Biochemist: The target is the RNA chaperone Hfq from an unclassified member of the Acidobacteriota: MRGMVHRKQAPPDQTNAENYYFIKQMQNKTAMVVMLDDGTELHGWVEWYDRNCIKLNRTEGPNLMIYKHAIRYMFKEEELRQRRRRPPRE

The starting design is a 67-residue minibinder: LTPEDMEAFLARAEYRTEDIFRRERARGNPEEALRIAELYFRQYSEDLDMPLEYQERWLAIIRKYAQ

This is the structural model for those sequences.
């Protein structure tokens, strides 16, 4: 796992909460959708990440190392099939 | 996760929220900015079991930048 990063601007720091989130997704091989700034939609699961990059493994093409600044947004693929809300009360 | 972890996360969440709205407004999609911010809110708050007080603070941040 690599976390070597040097940045010149107000960097998005890695927080413990974000590490926890991504470790969960990596362990579960959560199917993720990554939307790039140019409209490219990629599907895969995160193999590793660091301050600037994520490594996305894919079945439909080559595995990619994607710079975070090229990512418009990303989300779990399950969002396309259901709208998770706060749990119902009772 | 500790309260300090939640505070650090919210500070970064505000940075990300500002960035989302700025970038999407620049590309002419202000409604998309809100959708993206809500996606991040839903997915992180669920997986982190975020306490309600922090969820409310994050939603207030999103409203702040949606204006």

How does it sit on the target?

Structural biologist: All the structures and outcomes here come from computation, not experiment. The binder's first helix runs along target Ala10 to Glu18 and also reaches target Asp37 and Arg72. Its second helix covers the target's strand from Tyr73 to Lys76 and the helix around Tyr21.

Biochemist: How would arginine 12 to aspartate, with leucine 39 to phenylalanine, change the binder's engagement?

Structural biologist: It weakens predicted engagement. Binder Arg12 forms a salt bridge with target Glu18, whereas aspartate puts like charges together. Binder Leu39 rests against target Phe75 and Glu79, while phenylalanine only grazes Phe75. Either mutation could be responsible.

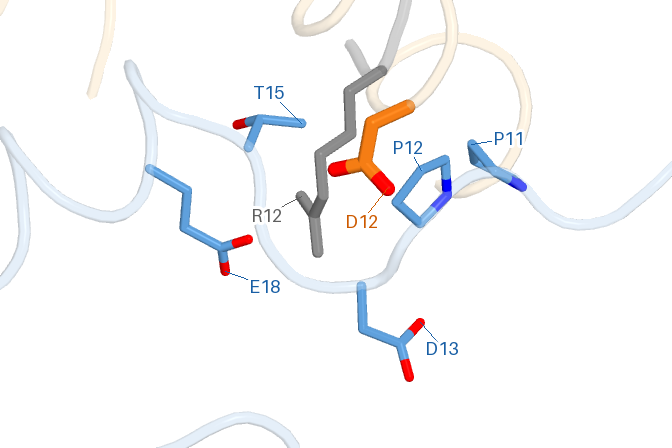
Arginine 12 to aspartate, with the old side chain gray, the new one orange, and target residues, including Asp13 and Glu18, blue. Each close-up shows one of several predicted models, with close polar atoms joined by dashes; a bond that most other predictions lack is treated as absent in the text.

Biochemist: Would arginine 23 to lysine be expected to reduce binding?

Structural biologist: No, comparable binding is predicted. The salt bridge to target Asp37 disappears, which suggests it contributes little here. The starting design remains the running best.

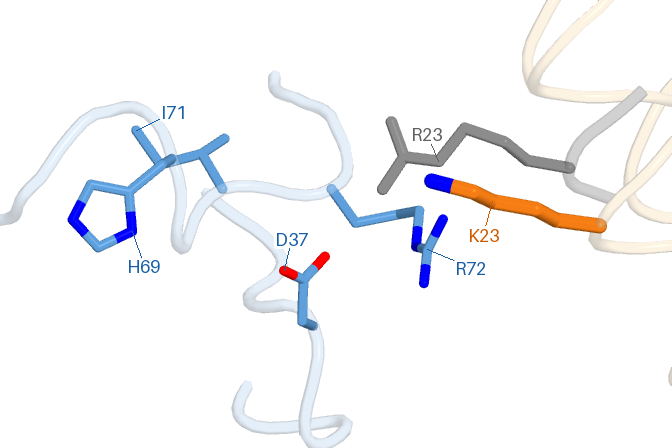
Arginine 23 to lysine, near target Asp37 and Arg72.

Biochemist: With both arginine 16 to glutamine and arginine 23 to lysine, would the binder hold on more firmly?

Structural biologist: No, about as firmly as before in the model, so neither is kept. Salt bridges to target Glu18 and Asp37 go, while binder Arg12 gains a hydrogen bond to the backbone of target Pro12, perhaps compensating.

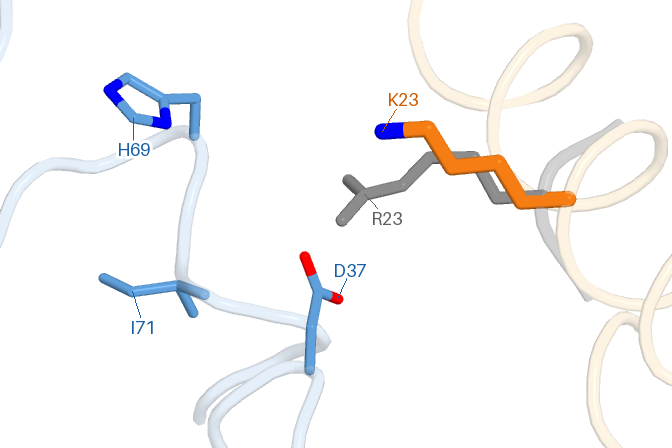
Arginine 23 to lysine, near target Asp37, His69 and Ile71.

Biochemist: Does aspartate 5 to glutamine, with arginine 12 to tyrosine, help or hurt?

Structural biologist: It hurts predicted binding. Binder Gln5 still touches target Asn16 but loses the hydrogen bond. Binder Tyr12 hydrogen-bonds to target Glu18, yet that glutamate loses its salt bridges to binder positions 12 and 16, plausibly leaving its charge poorly balanced.

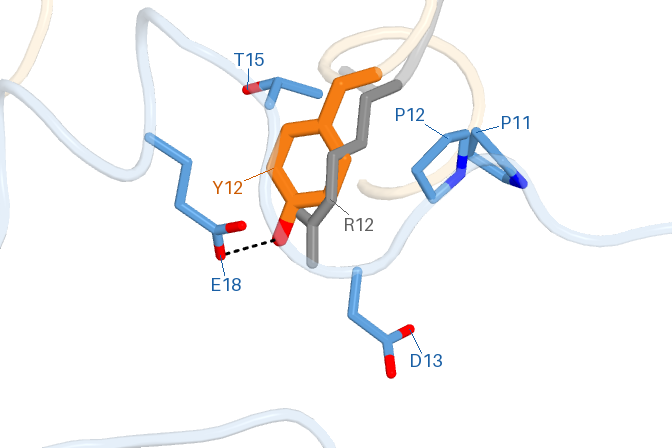
Arginine 12 to tyrosine, near target Thr15 and Glu18.

Biochemist: Can a candidate with tyrosine 40 to leucine out-bind the running best?

Structural biologist: Yes, it is predicted to. Binder Tyr40 lies against target Tyr73 and hydrogen-bonds to the backbone of target Met74. Leucine gives up that bond but touches both Tyr73 and Phe75, so a compact nonpolar side chain may fit this aromatic patch better. Binder Asp19 also gains a salt bridge to target Arg72 as binder Glu24 loses one. This becomes the running best.

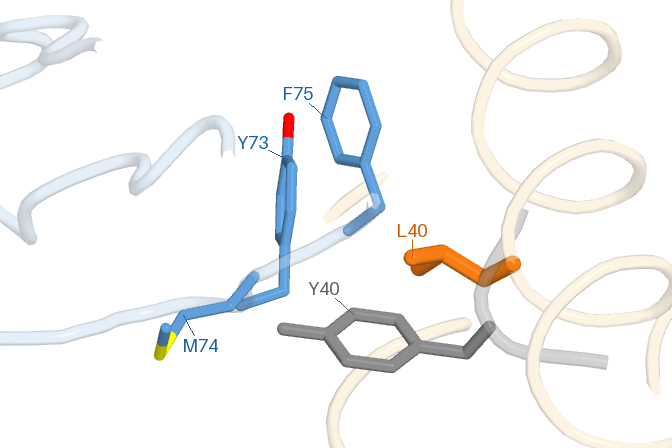
Tyrosine 40 to leucine, beside target Tyr73, Met74 and Phe75.

Biochemist: With aspartate 19 to asparagine and tyrosine 44 to phenylalanine, does the binder become less sticky?

Structural biologist: Yes, less sticky in the prediction. Neutral binder Asn19 loses the bridge to target Arg72. Binder Phe44 still meets target Tyr21 but lacks the hydroxyl that bonds to the backbone of target Met74. The two losses cannot be weighed separately.

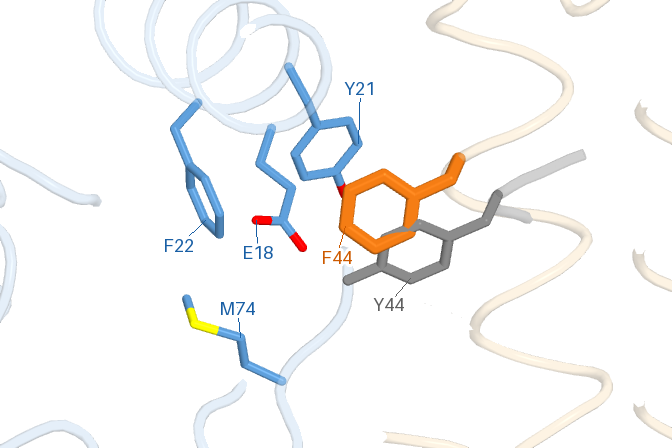
Tyrosine 44 to phenylalanine, near target Tyr21 and Met74.

Biochemist: How would arginine 16 to histidine, with leucine 39 to isoleucine, affect engagement?

Structural biologist: It greatly weakens modelled engagement. In the running best, binder Arg16 pairs with target Glu18 and leans on target Tyr73, while binder Leu39 touches target Phe75. The candidate cannot be placed reliably, so there are no new contacts to interpret.

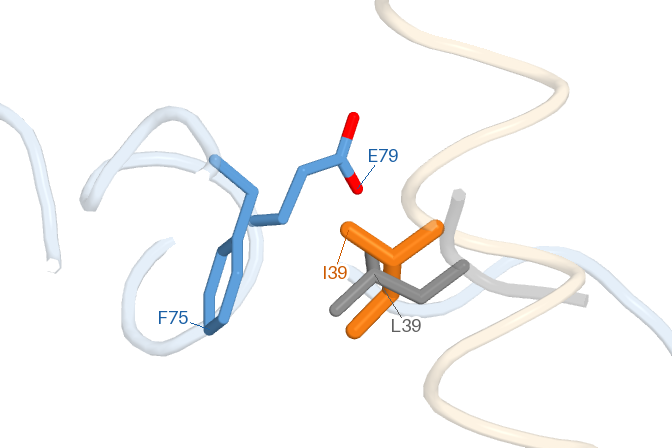
Leucine 39 to isoleucine, with target Phe75 and Glu79.

Biochemist: Would one expect glutamate 46 to leucine to reduce binding?

Structural biologist: Yes, predicted binding is weaker. Neither side chain makes lasting contact with the target in this background, so the contacts don't explain the drop.

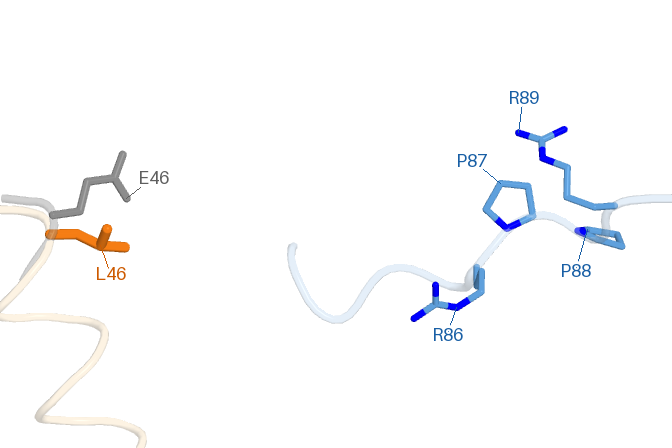
Glutamate 46 to leucine, with target Arg86 to Arg89.

Biochemist: Given arginine 12 to aspartate and tyrosine 44 to phenylalanine, would the grip be firmer?

Structural biologist: No, the computed grip is looser. Binder Asp12 faces target Glu18 with a like charge instead of a salt bridge, and binder Phe44 loses the hydrogen bond to the backbone of target Met74. Neither mutation is isolated.

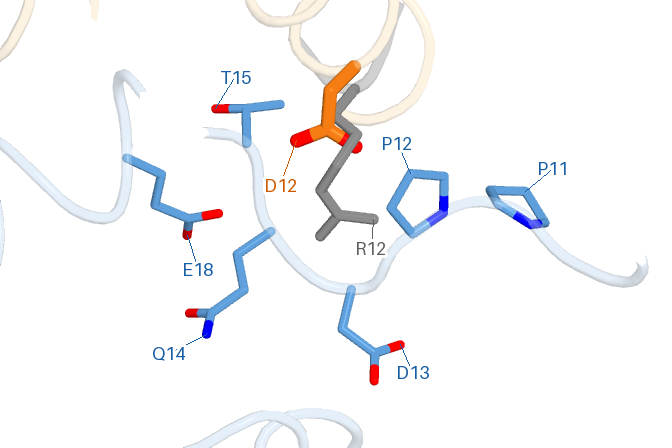
Arginine 12 to aspartate, near target Pro12, Asp13 and Glu18.

Biochemist: Does arginine 23 to lysine, with glutamine 43 to methionine, help or hurt?

Structural biologist: It hurts predicted binding. Binder Lys23 loses arginine's contacts with target Asp37 and Arg72. Binder Met43 still lies against target Phe75 and Lys76, but lacks glutamine's hydrogen bonds to target Tyr21 and the Lys76 backbone. That makes methionine a suspect, since lysine alone is tolerated, though that comparison comes from the starting design.

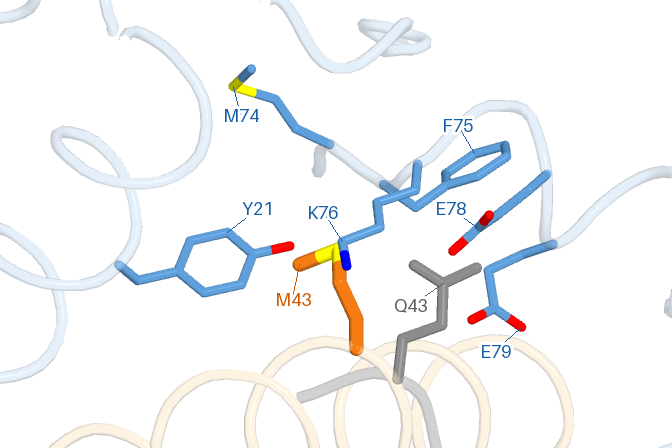
Glutamine 43 to methionine, near target Tyr21, Phe75 and Lys76.

Biochemist: Can a candidate with arginine 42 to tyrosine out-bind the running best?

Structural biologist: No, the prediction is a tie, and it is not kept. Neither residue consistently touches the target here.

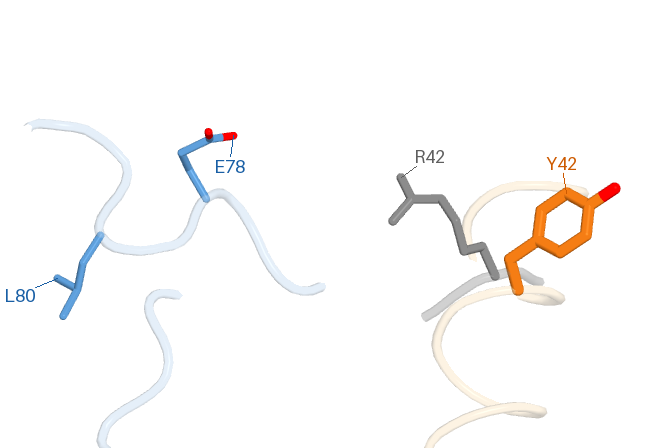
Arginine 42 to tyrosine, with target Glu78 and Leu80.

Biochemist: Does glutamine 43 to tryptophan make the binder less sticky?

Structural biologist: Yes, far less sticky in the model, with no dependable bound arrangement. Binder Gln43 sits among target Tyr21, Phe75 and Lys76, where a bulky ring probably cannot fit or reproduce its hydrogen bonds.

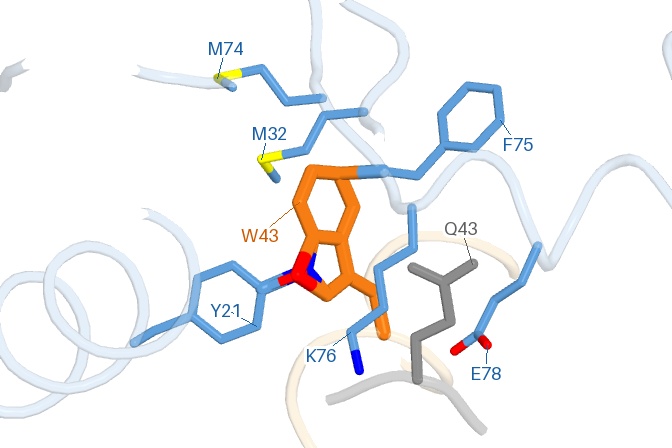
Glutamine 43 to tryptophan, with target Tyr21, Phe75 and Lys76.

Biochemist: How would aspartate 47 to threonine, with aspartate 49 to asparagine, change engagement?

Structural biologist: Predicted engagement falls sharply. Binder Thr47 still touches target Tyr21 and Lys24, but loses the salt bridge to target Lys76 and hydrogen bonds to target Lys24 and Gln25. Binder position 49 has no stable contact either way, making 47 the likelier cause.

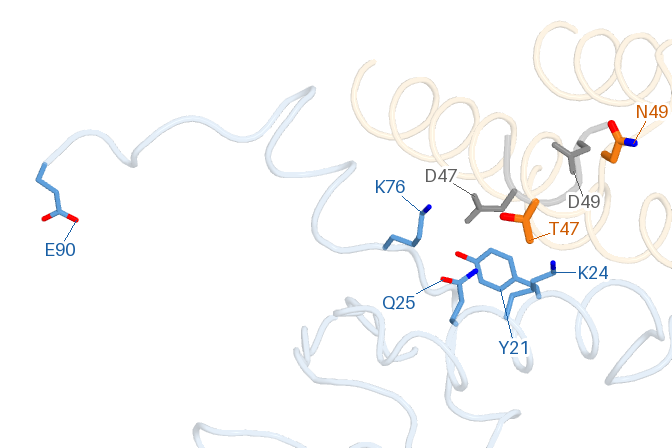
Aspartate 47 to threonine and aspartate 49 to asparagine, with target Lys24, Gln25 and Lys76.

Biochemist: Would alanine 37 to serine, with glutamine 43 to asparagine, be expected to reduce binding?

Structural biologist: No, better binding is predicted, and both carry forward. Binder Asn43 keeps glutamine's hydrogen bonds and now nestles against target Tyr21 and Glu79. Binder position 37 stays off the target, so the shorter amide may explain the gain, though it is not isolated.

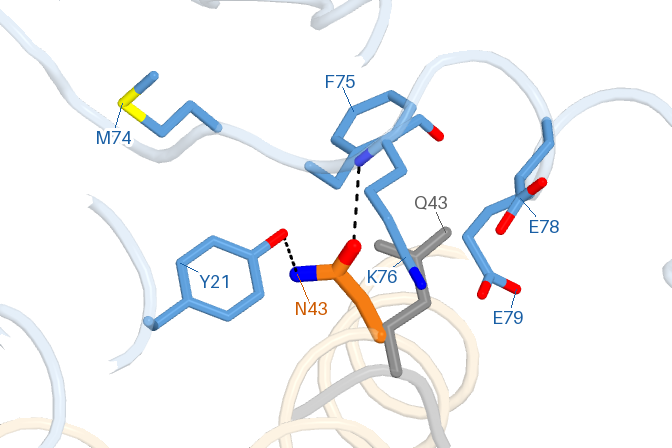
Glutamine 43 to asparagine, near target Tyr21, Lys76 and Glu79.

Biochemist: With phenylalanine 9 to lysine and aspartate 47 to glutamate, would the binder hold more firmly?

Structural biologist: No, less firmly by prediction. Binder Lys9 keeps contact with target Ala17 but not Glu18. Binder Glu47 bridges target Lys24 and Lys76, yet loses the hydrogen bond to target Gln25. Either loss might matter.

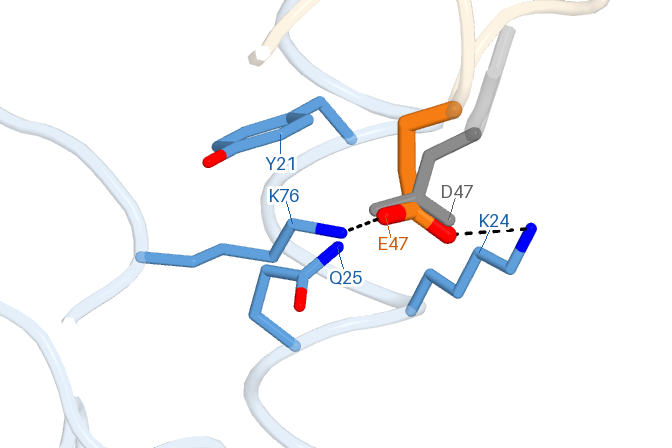
Aspartate 47 to glutamate, near target Lys24, Gln25 and Lys76.

Biochemist: Does leucine 39 to isoleucine alone help or hurt?

Structural biologist: It hurts computed binding. Both side chains touch target Phe75 and Glu79, so the contacts leave this unexplained.

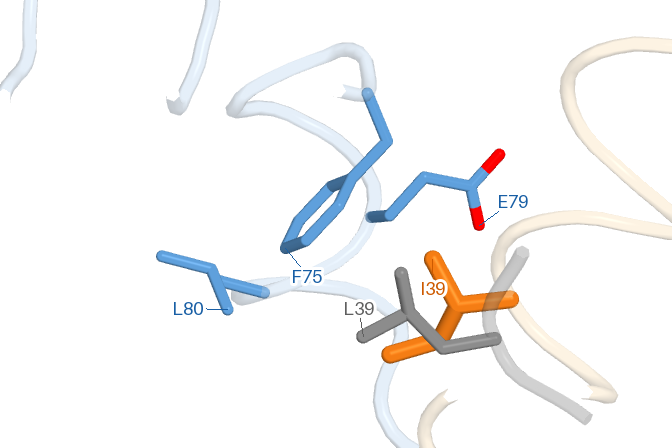
Leucine 39 to isoleucine, near target Phe75, Glu79 and Leu80.

Biochemist: Can tyrosine 15 to histidine, with leucine 39 to asparagine, out-bind the running best?

Structural biologist: No, it is predicted to fall far short. Binder His15 keeps target Pro11 but loses Ala10. Binder Asn39 only brushes target Glu79, and neither it nor binder Leu40 touches target Phe75. Lost nonpolar contact is a plausible cause.

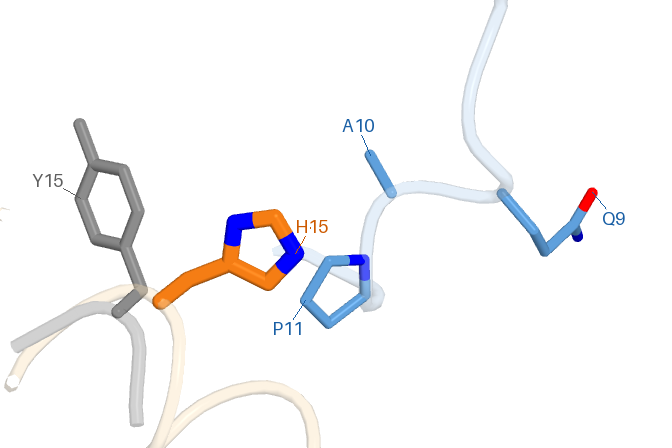
Tyrosine 15 to histidine, near target Ala10 and Pro11.

Biochemist: With glutamate 32 to leucine and leucine 39 to isoleucine, does the binder become less sticky?

Structural biologist: No, it is predicted to be stickier, and both are kept. Binder position 32 has no persistent contact before or after, and binder Ile39 retains target Phe75 and Glu79. The binder shifts, however: its Ile36 reaches target Phe75, and its Asn43 hydrogen-bonds to target Glu79. Since isoleucine alone does worse, Leu32 makes the difference in this pairing, perhaps through that shift.

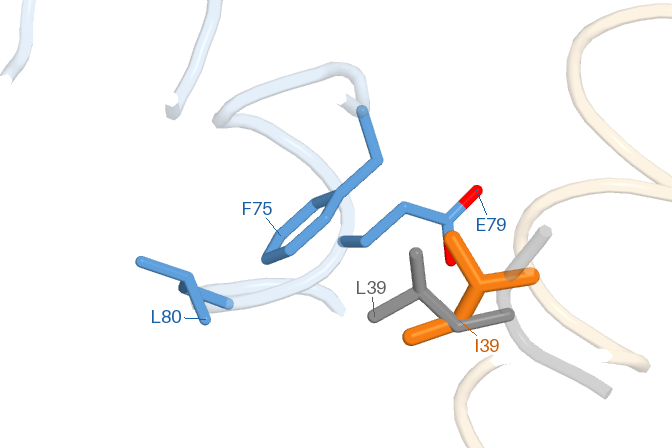
Leucine 39 to isoleucine, beside target Phe75 and Glu79.

Biochemist: Which design is best overall?

Structural biologist: That last candidate, with Leu32, Ser37, Ile39, Leu40 and Asn43. Its interface is confidently modelled, and its predicted binding is far better than the start's: LTPEDMEAFLARAEYRTEDIFRRERARGNPELALRISEILFRNYSEDLDMPLEYQERWLAIIRKYAQ

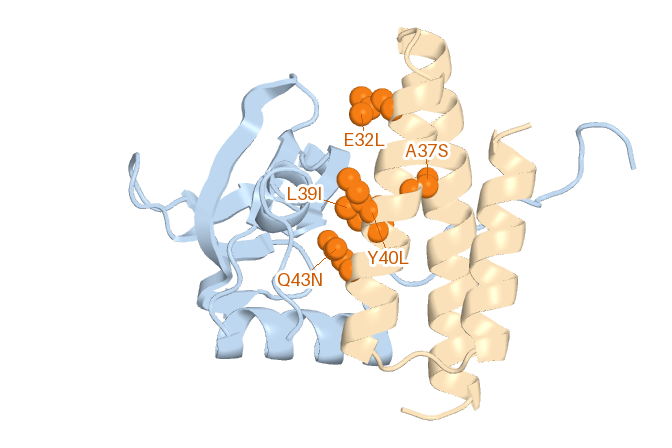
The final complex, with the target pale blue, the binder pale orange and the mutated side chains as orange spheres.

Biochemist: What does this target want from a binder?

Structural biologist: The predictions favor aliphatic side chains at binder positions 36, 39 and 40, around target Tyr73 and Phe75, with the choice at 39 depending on context. They favor a small amide at 43 for the target Lys76 backbone, aspartate at 47 for target Gln25 and Lys76, and arginine at 12 opposite target Glu18. Aromatic residues at 9 and 15 and tyrosine at 44 also seem worth keeping, though much of this rests on paired mutations. Binder positions 23 and 42 look more tolerant. The predictions disfavor tryptophan at 43 and, on paired evidence only, an acid at 12, methionine at 43, threonine at 47, and asparagine or phenylalanine at 39.